The target is a C_GCAxxG_C_C family protein from unclassified Theionarchaea.

Target sequence: MDASEYSESGYNCAESVLLGLSDFLNEPCDCIPRIATGFGGGMKTGSVCGAVSGAVIAIGLHYGRKTAQDTEKRDLCYERVQEFLSAFKREHQTIICRDLLGVDITTEEGRTQYKKGNLHKKCESCVATAFRIARTLLAAE

Starting minibinder sequence: GLKEIMRRLRRLERGPDISKAAEQELHDLKKAAEKLLREMEAEMKRAGKPTKAMRKRKMMIEVARDLAELALRRLRKRRREARRRNQ

Computed backbone of the complex, before any changes:
Amino acid sequence: MDASEYSESGYNCAESVLLGLSDFLNEPCDCIPRIATGFGGGMKTGSVCGAVSGAVIAIGLHYGRKTAQDTEKRDLCYERVQEFLSAFKREHQTIICRDLLGVDITTEEGRTQYKKGNLHKKCESCVATAFRIARTLLAAE
Amino acid sequence: GLKEIMRRLRRLERGPDISKAAEQELHDLKKAAEKLLREMEAEMKRAGKPTKAMRKRKMMIEVARDLAELALRRLRKRRREARRRNQ
Repeated sequence: MDASEYSESGYNCAESVLLGLSDFLNEPCDCIPRIATGFGGGMKTGSVCGAVSGAVIAIGLHYGRKTAQDTEKRDLCYERVQEFLSAFKREHQTIICRDLLGVDITTEEGRTQYKKGNLHKKCESCVATAFRIARTLLAAE
Repeated sequence: GLKEIMRRLRRLERGPDISKAAEQELHDLKKAAEKLLREMEAEMKRAGKPTKAMRKRKMMIEVARDLAELALRRLRKRRREARRRNQ
């Protein structure tokens, strides 16, 4: 399944991107999607977009290090994350949920505007973008 | 076809070649993937209800196109880095 299908079935943006990328790589892990759950709603603060966080987790699962001594893996992982963020910003300008949506979802007014403005469509676009960019980086392997 | 496009893309992306010839080949592979994508989209429209296999093939064609673009960006970055080391 792709990330959009997971989002339609009720997963948050971070979970959806991570699940879609896990399926794409055929790399299952008992930790998925639960390691991503807390990143929804910009960690419920409207901060870093959950779709971005989900992609960064997937990049980390693939490129990340297992020990502190492996600084070469750490630096490679940082580089892949920066490539992802640069590509995402080229399409969306920012990684911050409040800026992407134009509302603060931590307030009642922001949540009301989110619903009235159908801003879930913005979230869906971010999910699709994050999934596409990250799957390309991971396919390059 | 798609298999050949992916094979050549991975060879170029993984290899050290930053020449104009490599850049041109990546551009040509991107165009080939874009053509396949248009053909796939037309086939899906004619089908009305795309099959699971059709959706999967479309996704893999999109990966090929996007991988070509990524490889081009990485080639240009490596070229810039090579110039800096020569200063």

All structures and binding changes described here are computed predictions, not laboratory measurements.

## Mutant 1: Leu70Lys

Leu70, on the binder's third helix, rests against the target's Thr136 and Leu137. After Leu70Lys, the modelled interface is far less stable than that of the starting design, which remains the running best. The mutant cannot be placed reliably on the target, probably because a charged amine suits this largely nonpolar patch poorly.

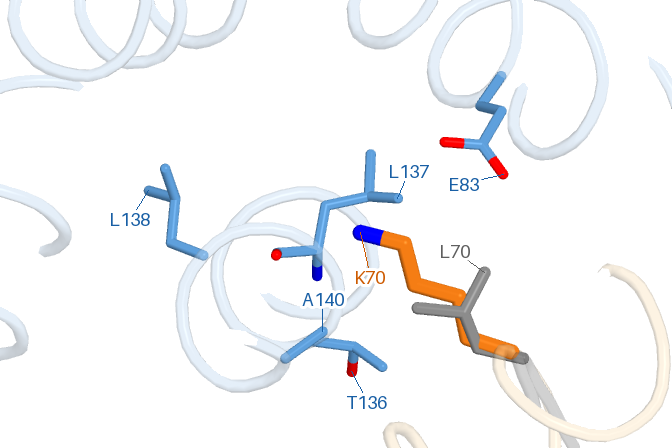
Leu70Lys is overlaid on the earlier pose near target Thr136 and Leu137, with the old side chain gray, the new one orange and target residues blue. Each close-up shows one of several predicted models, with close polar atoms joined by dashes; the text follows the consensus of the predictions, so the two can differ.

## Mutant 2: Glu62Tyr + Arg73Tyr

On the same helix, Glu62 forms a salt bridge with target Arg135, while Arg73 lies against target Arg90 despite their like charges. The predicted effect of Glu62Tyr + Arg73Tyr on binding is strongly detrimental, and both edits are dropped. No dependable binding mode emerges. Losing the salt bridge could be responsible, as could either bulky ring.

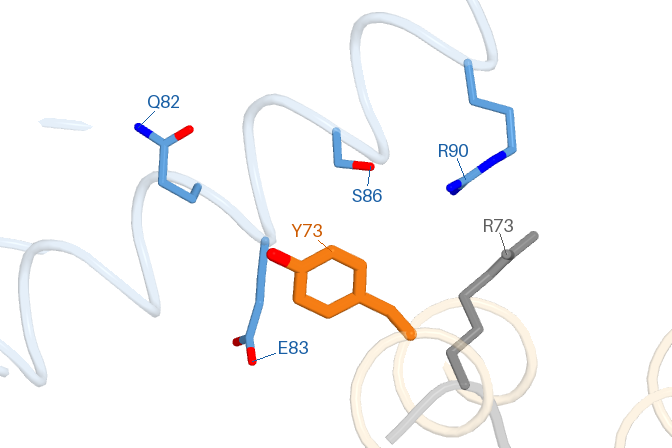
Arg73Tyr is shown near target Glu83 and Arg90.

## Mutant 3: Met59Gly + Arg73Gln

Let's talk about Met59Gly + Arg73Gln. Binder Met59 leans on target Arg135, and binder Arg73 on target Arg90. The pair is predicted to hurt binding badly and is discarded. The binder's position becomes uncertain. Glycine removes a side chain and tends to loosen helices, though the glutamine may share the blame.

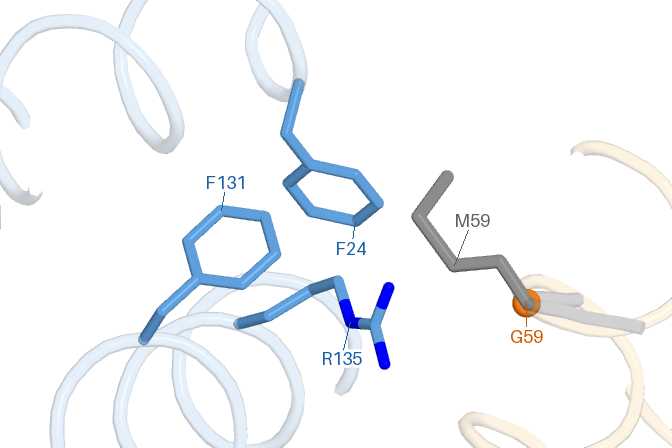
Met59Gly is shown beside target Phe24, Phe131 and Arg135.

## Mutant 4: Leu70Asn + Lys77His

Binder Leu70 covers target Thr136 and Leu137, whereas Lys77, farther along the helix, has no lasting partner. Once Leu70Asn + Lys77His is introduced, the design becomes a much weaker predicted binder, so the start stays ahead. No trustworthy complex forms. Polar asparagine plausibly cannot replace leucine's hydrophobic contact, but its effect is not separated from the histidine's.

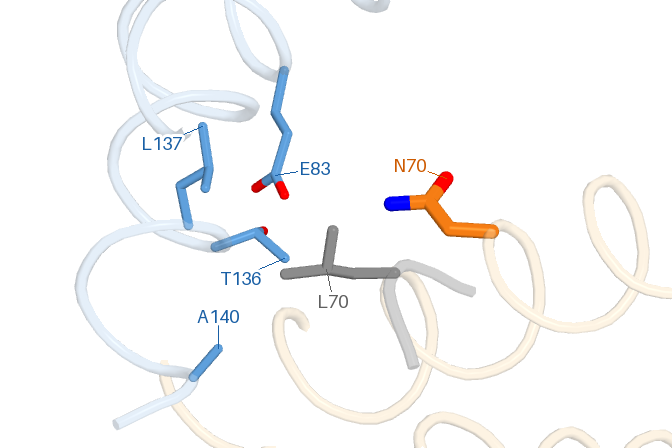
Leu70Asn is shown near target Glu83, Thr136 and Leu137.

## Mutant 5: Arg14Lys + Arg76Tyr

Arg14, on the binder's first helix, hydrogen-bonds to the backbone of Glu141, the target's last residue. Arg76, on the third helix, makes no consistent contact. After Arg14Lys + Arg76Tyr, the modelled interface is more stable, and this mutant becomes the running best. Neither new side chain engages the target steadily, so the contacts do not explain the gain. The original hydrogen bond appears dispensable.

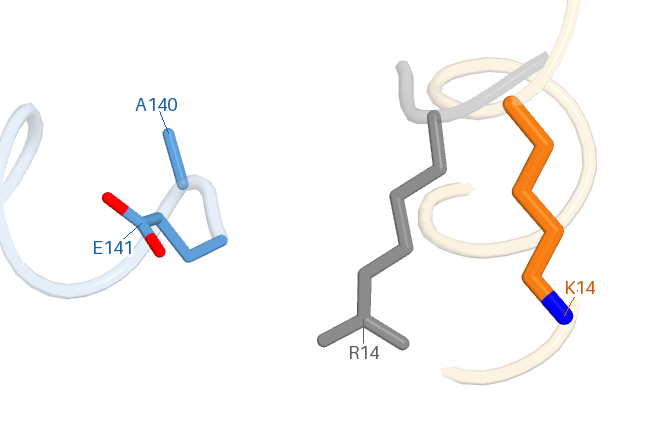
Arg14Lys is shown beside target Ala140 and Glu141.

## Mutant 6: Arg10Ile + Glu62Arg + Arg74Ser

In the running best, first-helix Arg10 hydrogen-bonds to the backbone of target Ala139, and Glu62 pairs with target Arg135. Binder Arg74 forms a salt bridge with target Glu83, close to the target's positive Arg80. The computed effect of the three edits on binding is severely detrimental, and none is kept. The complex is too uncertain to inspect. Isoleucine cannot offer the side-chain hydrogen bond, serine cannot form a salt bridge, and Arg62 would face a like charge, so any of them could contribute.

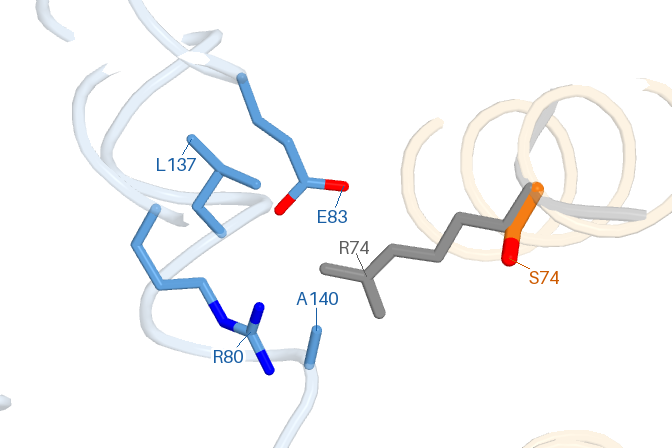
Arg74Ser is overlaid on the earlier pose near target Arg80 and Glu83.

## Mutant 7: Arg10Asn + Leu67Met + Arg73Ser

Let's talk about Arg10Asn + Leu67Met + Arg73Ser. Binder Arg10 reaches the backbone of target Ala139, third-helix Leu67 nestles against target Thr136, Ala139 and Ala140, and binder Arg73 meets target Arg90. The combination is predicted to hurt binding and is set aside.

Asn10 only grazes Ala139, Met67 keeps both alanines but loses Thr136, and Ser73 loses touch with the target. Binder Met60 gains a contact with target Phe24, apparently too little to offset these losses.

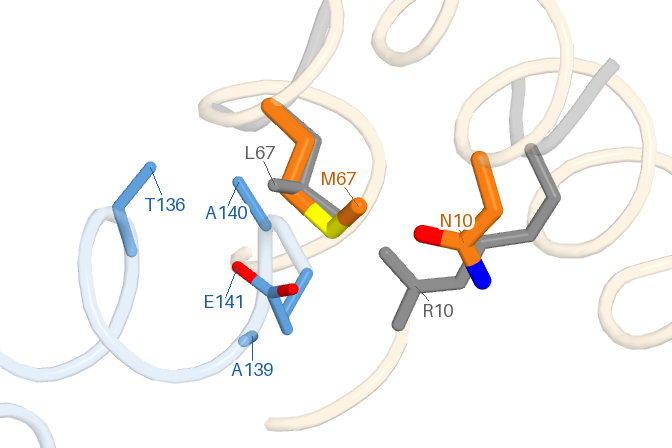
Leu67Met and Arg10Asn are shown around target Thr136, Ala139 and Ala140.

## Mutant 8: Leu67Ile + Leu70Ile

Binder Leu67 touches target Thr136, Ala139 and Ala140, and binder Leu70 touches target Thr136 and Leu137. Once both become isoleucine, the design is a far weaker predicted binder, so the leucines stay.

Ile70 keeps its partners and Ile67 loses only Thr136, a small change for so large a drop. Isoleucine branches nearer the backbone than leucine does, which suggests that shape matters as well as hydrophobicity at one or both positions.

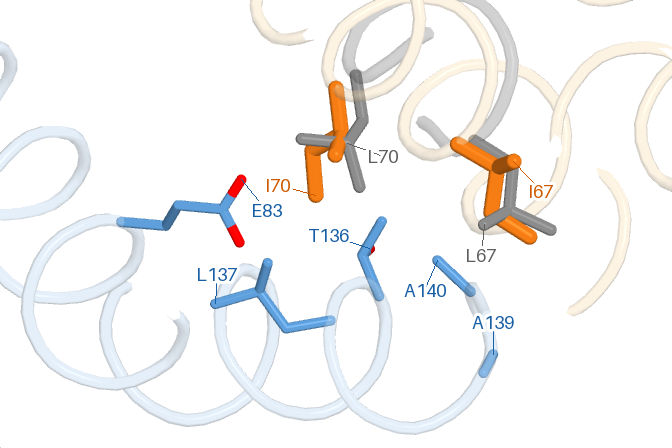
Leu67Ile and Leu70Ile are shown against target Thr136, Leu137, Ala139 and Ala140.

## Mutant 9: Ile61Ala

Ile61 sits on the binder's third helix without a regular target partner. After Ile61Ala, the modelled interface is less stable, and the edit is rejected. Ala61 also stays clear of the target, but binder Leu67 loses its contact with target Ala139. The larger isoleucine may help hold the binder's interface helix in place.

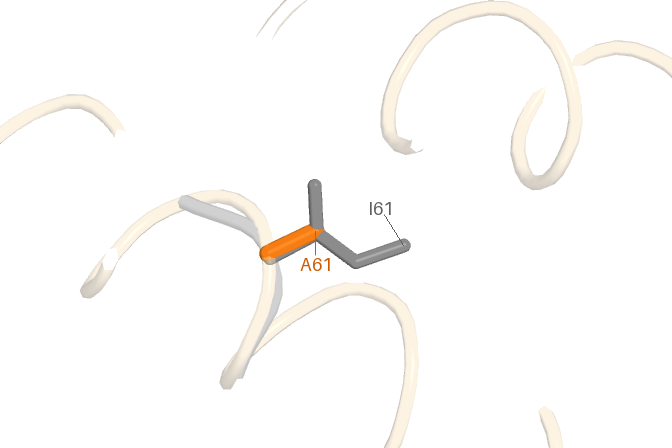
Ile61Ala is shown with no target residue near enough to draw.

## Mutant 10: Asp66Gln

Asp66, on the binder's third helix, sits against target Thr136. The predicted effect of Asp66Gln on binding is strongly detrimental, so aspartate is retained. The mutant finds no well-defined position on the target. Glutamine is longer and uncharged, so it may crowd Thr136 or forfeit an attraction to the target's nearby Arg132 and Arg135.

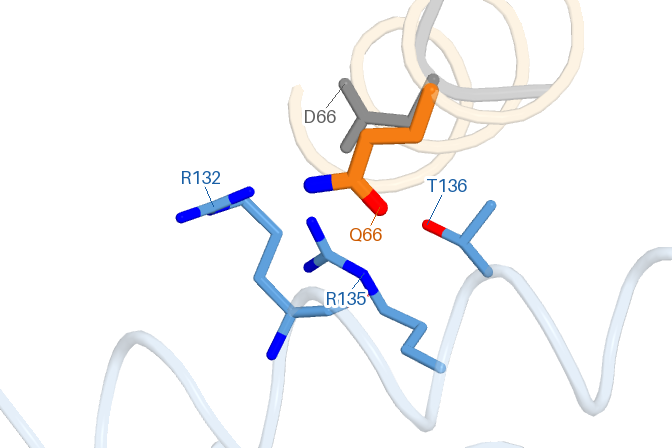
Asp66Gln is overlaid on the earlier pose near target Arg132, Arg135 and Thr136.

## Mutant 11: Asp66Trp

Let's talk about Asp66Trp, which puts a large aromatic ring where the binder's aspartate meets target Thr136. It is expected to hurt binding greatly and is not adopted. The docking is again unreliable. With both a polar and an aromatic replacement faring badly, this position seems to need aspartate's small size, its charge, or both.

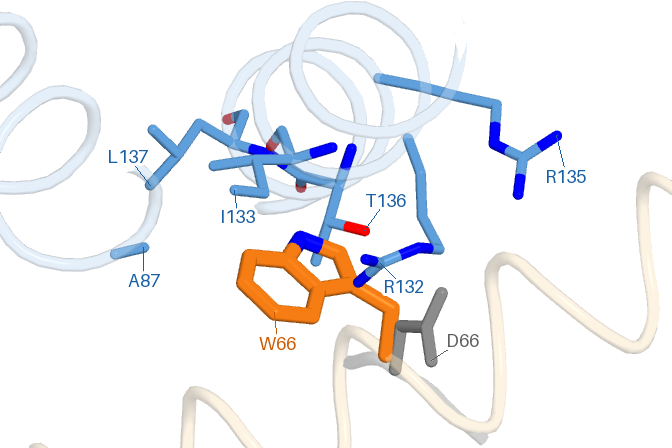
Asp66Trp is overlaid on the earlier pose among target Arg132, Arg135, Thr136 and Leu137.

## Mutant 12: Val63Ser + Leu67His + Arg73Asp

Third-helix Val63 contacts target Phe24 and Arg135. Binder Leu67 covers target Thr136, Ala139 and Ala140, and binder Arg73 adjoins target Arg90. Once all three edits are introduced, the design becomes a much weaker predicted binder, and the running best stands.

Ser63 merely brushes target Arg132 and Thr136, and His67 keeps only Thr136. Salt bridges appear from binder Asp73, Glu62 and Arg65 to target Arg90, Arg132 and Glu91, respectively. However, binder Met59 leaves target Phe24 and Arg135, and binder Arg10 loses its hydrogen bond. Exposed charge pairs apparently cannot make up for the lost nonpolar fit.

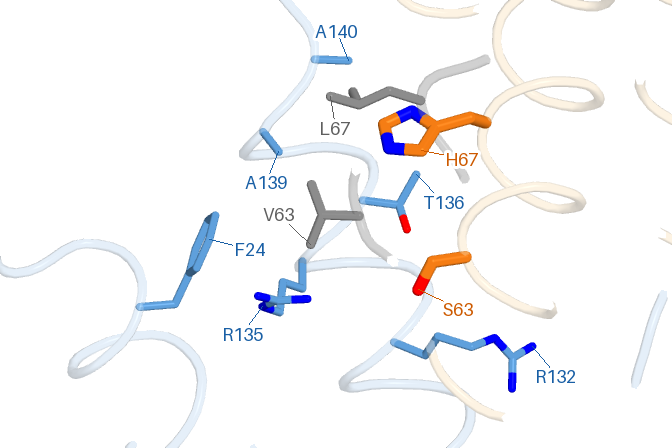
Leu67His and Val63Ser are shown near target Phe24, Arg135, Thr136 and Ala140.

## Mutant 13: Glu13Ala

Glu13, on the binder's first helix, lightly touches target Ala140 and Glu141. After Glu13Ala, the modelled interface is more stable, and this mutant takes over as the running best.

Ala13 just skims Ala140, but binder Arg10 now rests on Ala140 and binder Lys14 on Glu141. Binder Lys52 also pairs with target Glu5. The gain comes even though binder Met59 loses target Phe24 and Arg135, and binder Glu62 loses its salt bridge. Removing a negative charge beside the target's acidic end plausibly lets the first helix settle against it.

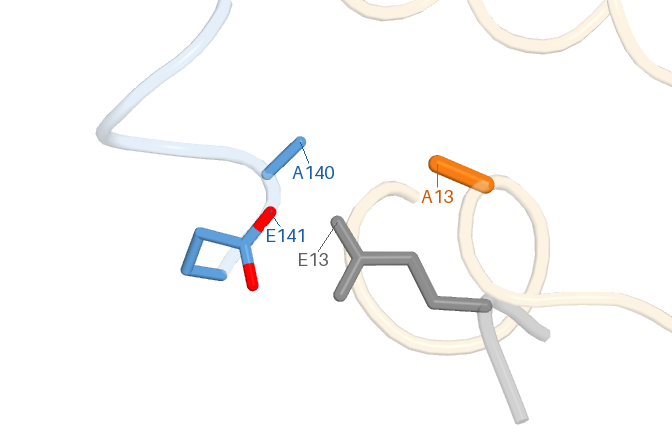
Glu13Ala is shown beside target Ala140 and Glu141.

## Mutant 14: Lys14Asn + Ala32Glu + Leu72Lys

Binder Lys14 lies against target Glu141, while Ala32 on the second helix and Leu72 on the third have no persistent target contacts. The predicted effect of these edits on binding is favorable, and all three enter the running best.

Asn14 hydrogen-bonds to the backbone of target Ala140, while Glu32 and Lys72 stay off the target. Binder Met59 and Met60 now meet target Phe24, and Glu62 regains its bridge to target Arg135. Binder Lys52 releases target Glu5, and Met59 and Glu62 move off target Arg132. Asparagine's amide suits an exposed backbone at a helix end, but no single edit can be credited.

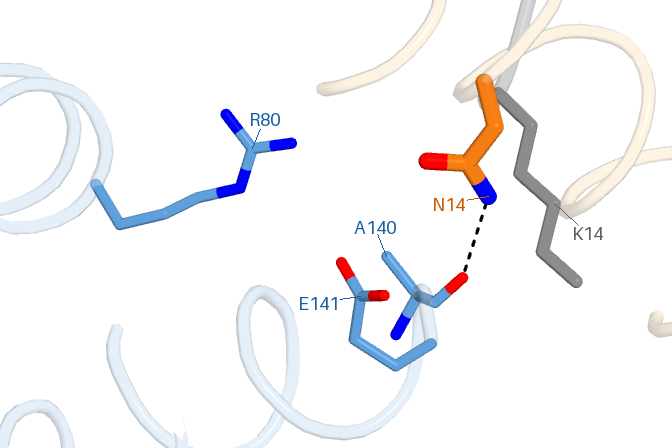
Lys14Asn is shown near target Arg80, Ala140 and Glu141.

## Mutant 15: Asp66Trp + Leu70Asn

Let's talk about Asp66Trp + Leu70Asn. Both original binder residues touch target Thr136 in the running best. The pair is predicted to hurt binding severely and is left behind.

The binder shifts, with Trp66 spreading over target Thr136, Leu137 and Ala140, and Asn70 hydrogen-bonding to target Glu83. Binder Arg10 and Val63 form new contacts, but Asn14 loses its hydrogen bond and Met59 leaves target Phe24. The new contacts seem to come at the cost of a better overall fit.

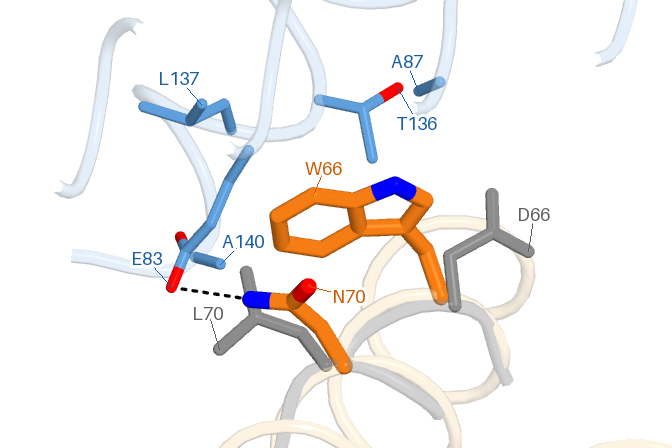
Asp66Trp and Leu70Asn are shown near target Glu83, Thr136, Leu137 and Ala140, with the old binder overlaid on the new pose.

## Mutant 16: Glu62Leu + Arg73Met

Binder Glu62 pairs with target Arg135, and binder Arg73 runs alongside target Arg90. Once Glu62Leu + Arg73Met is introduced, the design becomes a weaker predicted binder, so neither edit is kept. Leu62 has no stable partner, Met73 hardly reaches Arg90, and binder Met60 and Val63 lose target Phe24. Relieving the like-charge pairing apparently does not repay these losses.

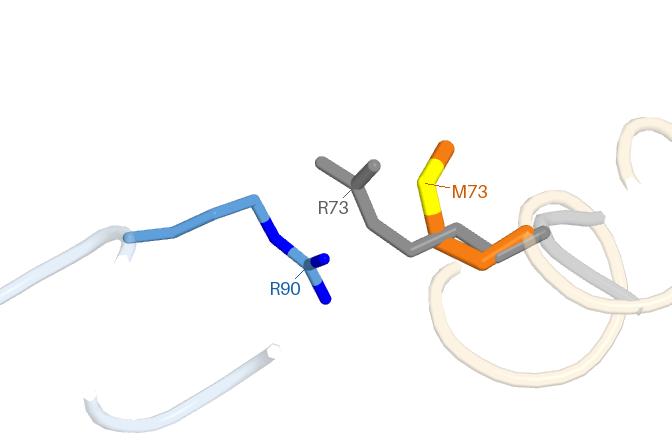
Arg73Met is shown beside target Arg90.

## Mutant 17: Met6Ile + Met60Val

First-helix Met6 grazes target Ala139, and third-helix Met60 rests on target Phe24. After Met6Ile + Met60Val, the modelled interface is less stable, and both methionines stay. Neither replacement maintains contact with the target, probably because these shorter, branched side chains lack methionine's reach.

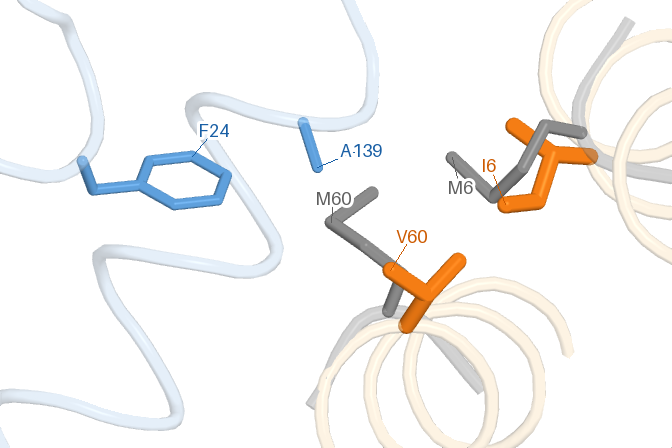
Met60Val and Met6Ile are shown with target Phe24 and Ala139.

## Mutant 18: Asp66His + Leu67Ile + Arg74His

Binder Asp66 and Leu67 share target Thr136, with Leu67 also touching target Ala140. Binder Arg74 pairs with target Glu83 near Arg80. The computed effect of the three edits on binding is strongly detrimental, and they are discarded. No credible pose is found. Added bulk at 66, altered branching at 67 and a mostly neutral histidine at 74 are all possible causes.

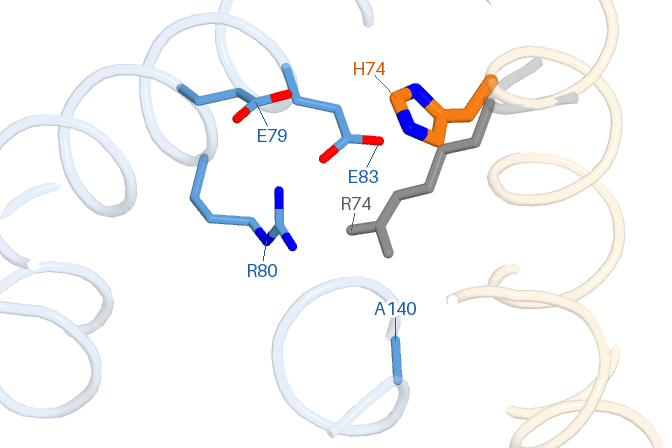
Arg74His is overlaid on the earlier pose near target Glu79, Arg80 and Glu83.

## What this target wants

The best design overall is mutant 14, which differs from the start by Glu13Ala + Arg14Asn + Ala32Glu + Leu72Lys + Arg76Tyr. It is predicted to bind far better than the start, with a confidently modelled interface.

Final sequence: GLKEIMRRLRRLANGPDISKAAEQELHDLKKEAEKLLREMEAEMKRAGKPTKAMRKRKMMIEVARDLAELAKRRLYKRRREARRRNQ

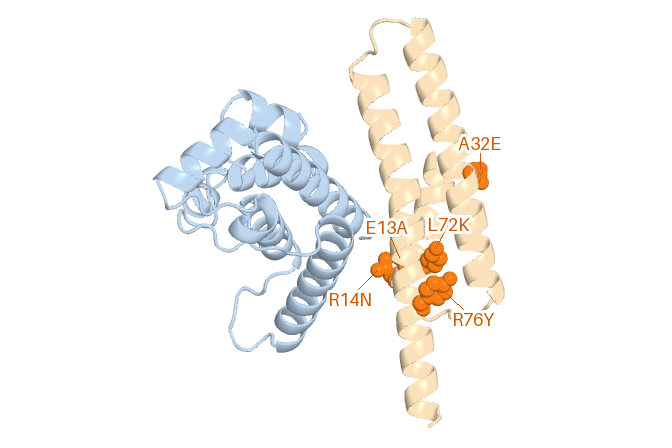
The final complex is shown with the target pale blue, the binder pale orange and the side chains that differ from the start as orange spheres.

The predictions favor preserving the contact face of the binder's third helix. Nonpolar Met59, Met60 and Val63 gather around target Phe24, while Leu67 and Leu70 flank target Thr136, with Leu67 extending to Ala140. Position 66 does best as a small, acidic aspartate, and Ile61 seems to give indirect support.

Around this core, binder Glu62, Arg74 and Lys77 pair with target Arg135, Glu83 and Glu79, respectively. Binder Arg73 is worth keeping despite facing target Arg90, since every mutant replacing it fares worse, although all carry other edits too.

On the binder's first helix, the predictions favor a small, neutral residue at 13, with the hydrogen-bonding Arg10 and Asn14 reaching the backbone of target Ala139 and Ala140. They disfavor an acid beside the target's end, larger neutral residues at 66, polar or differently branched replacements for the central leucines, and trading nonpolar fit for extra salt bridges.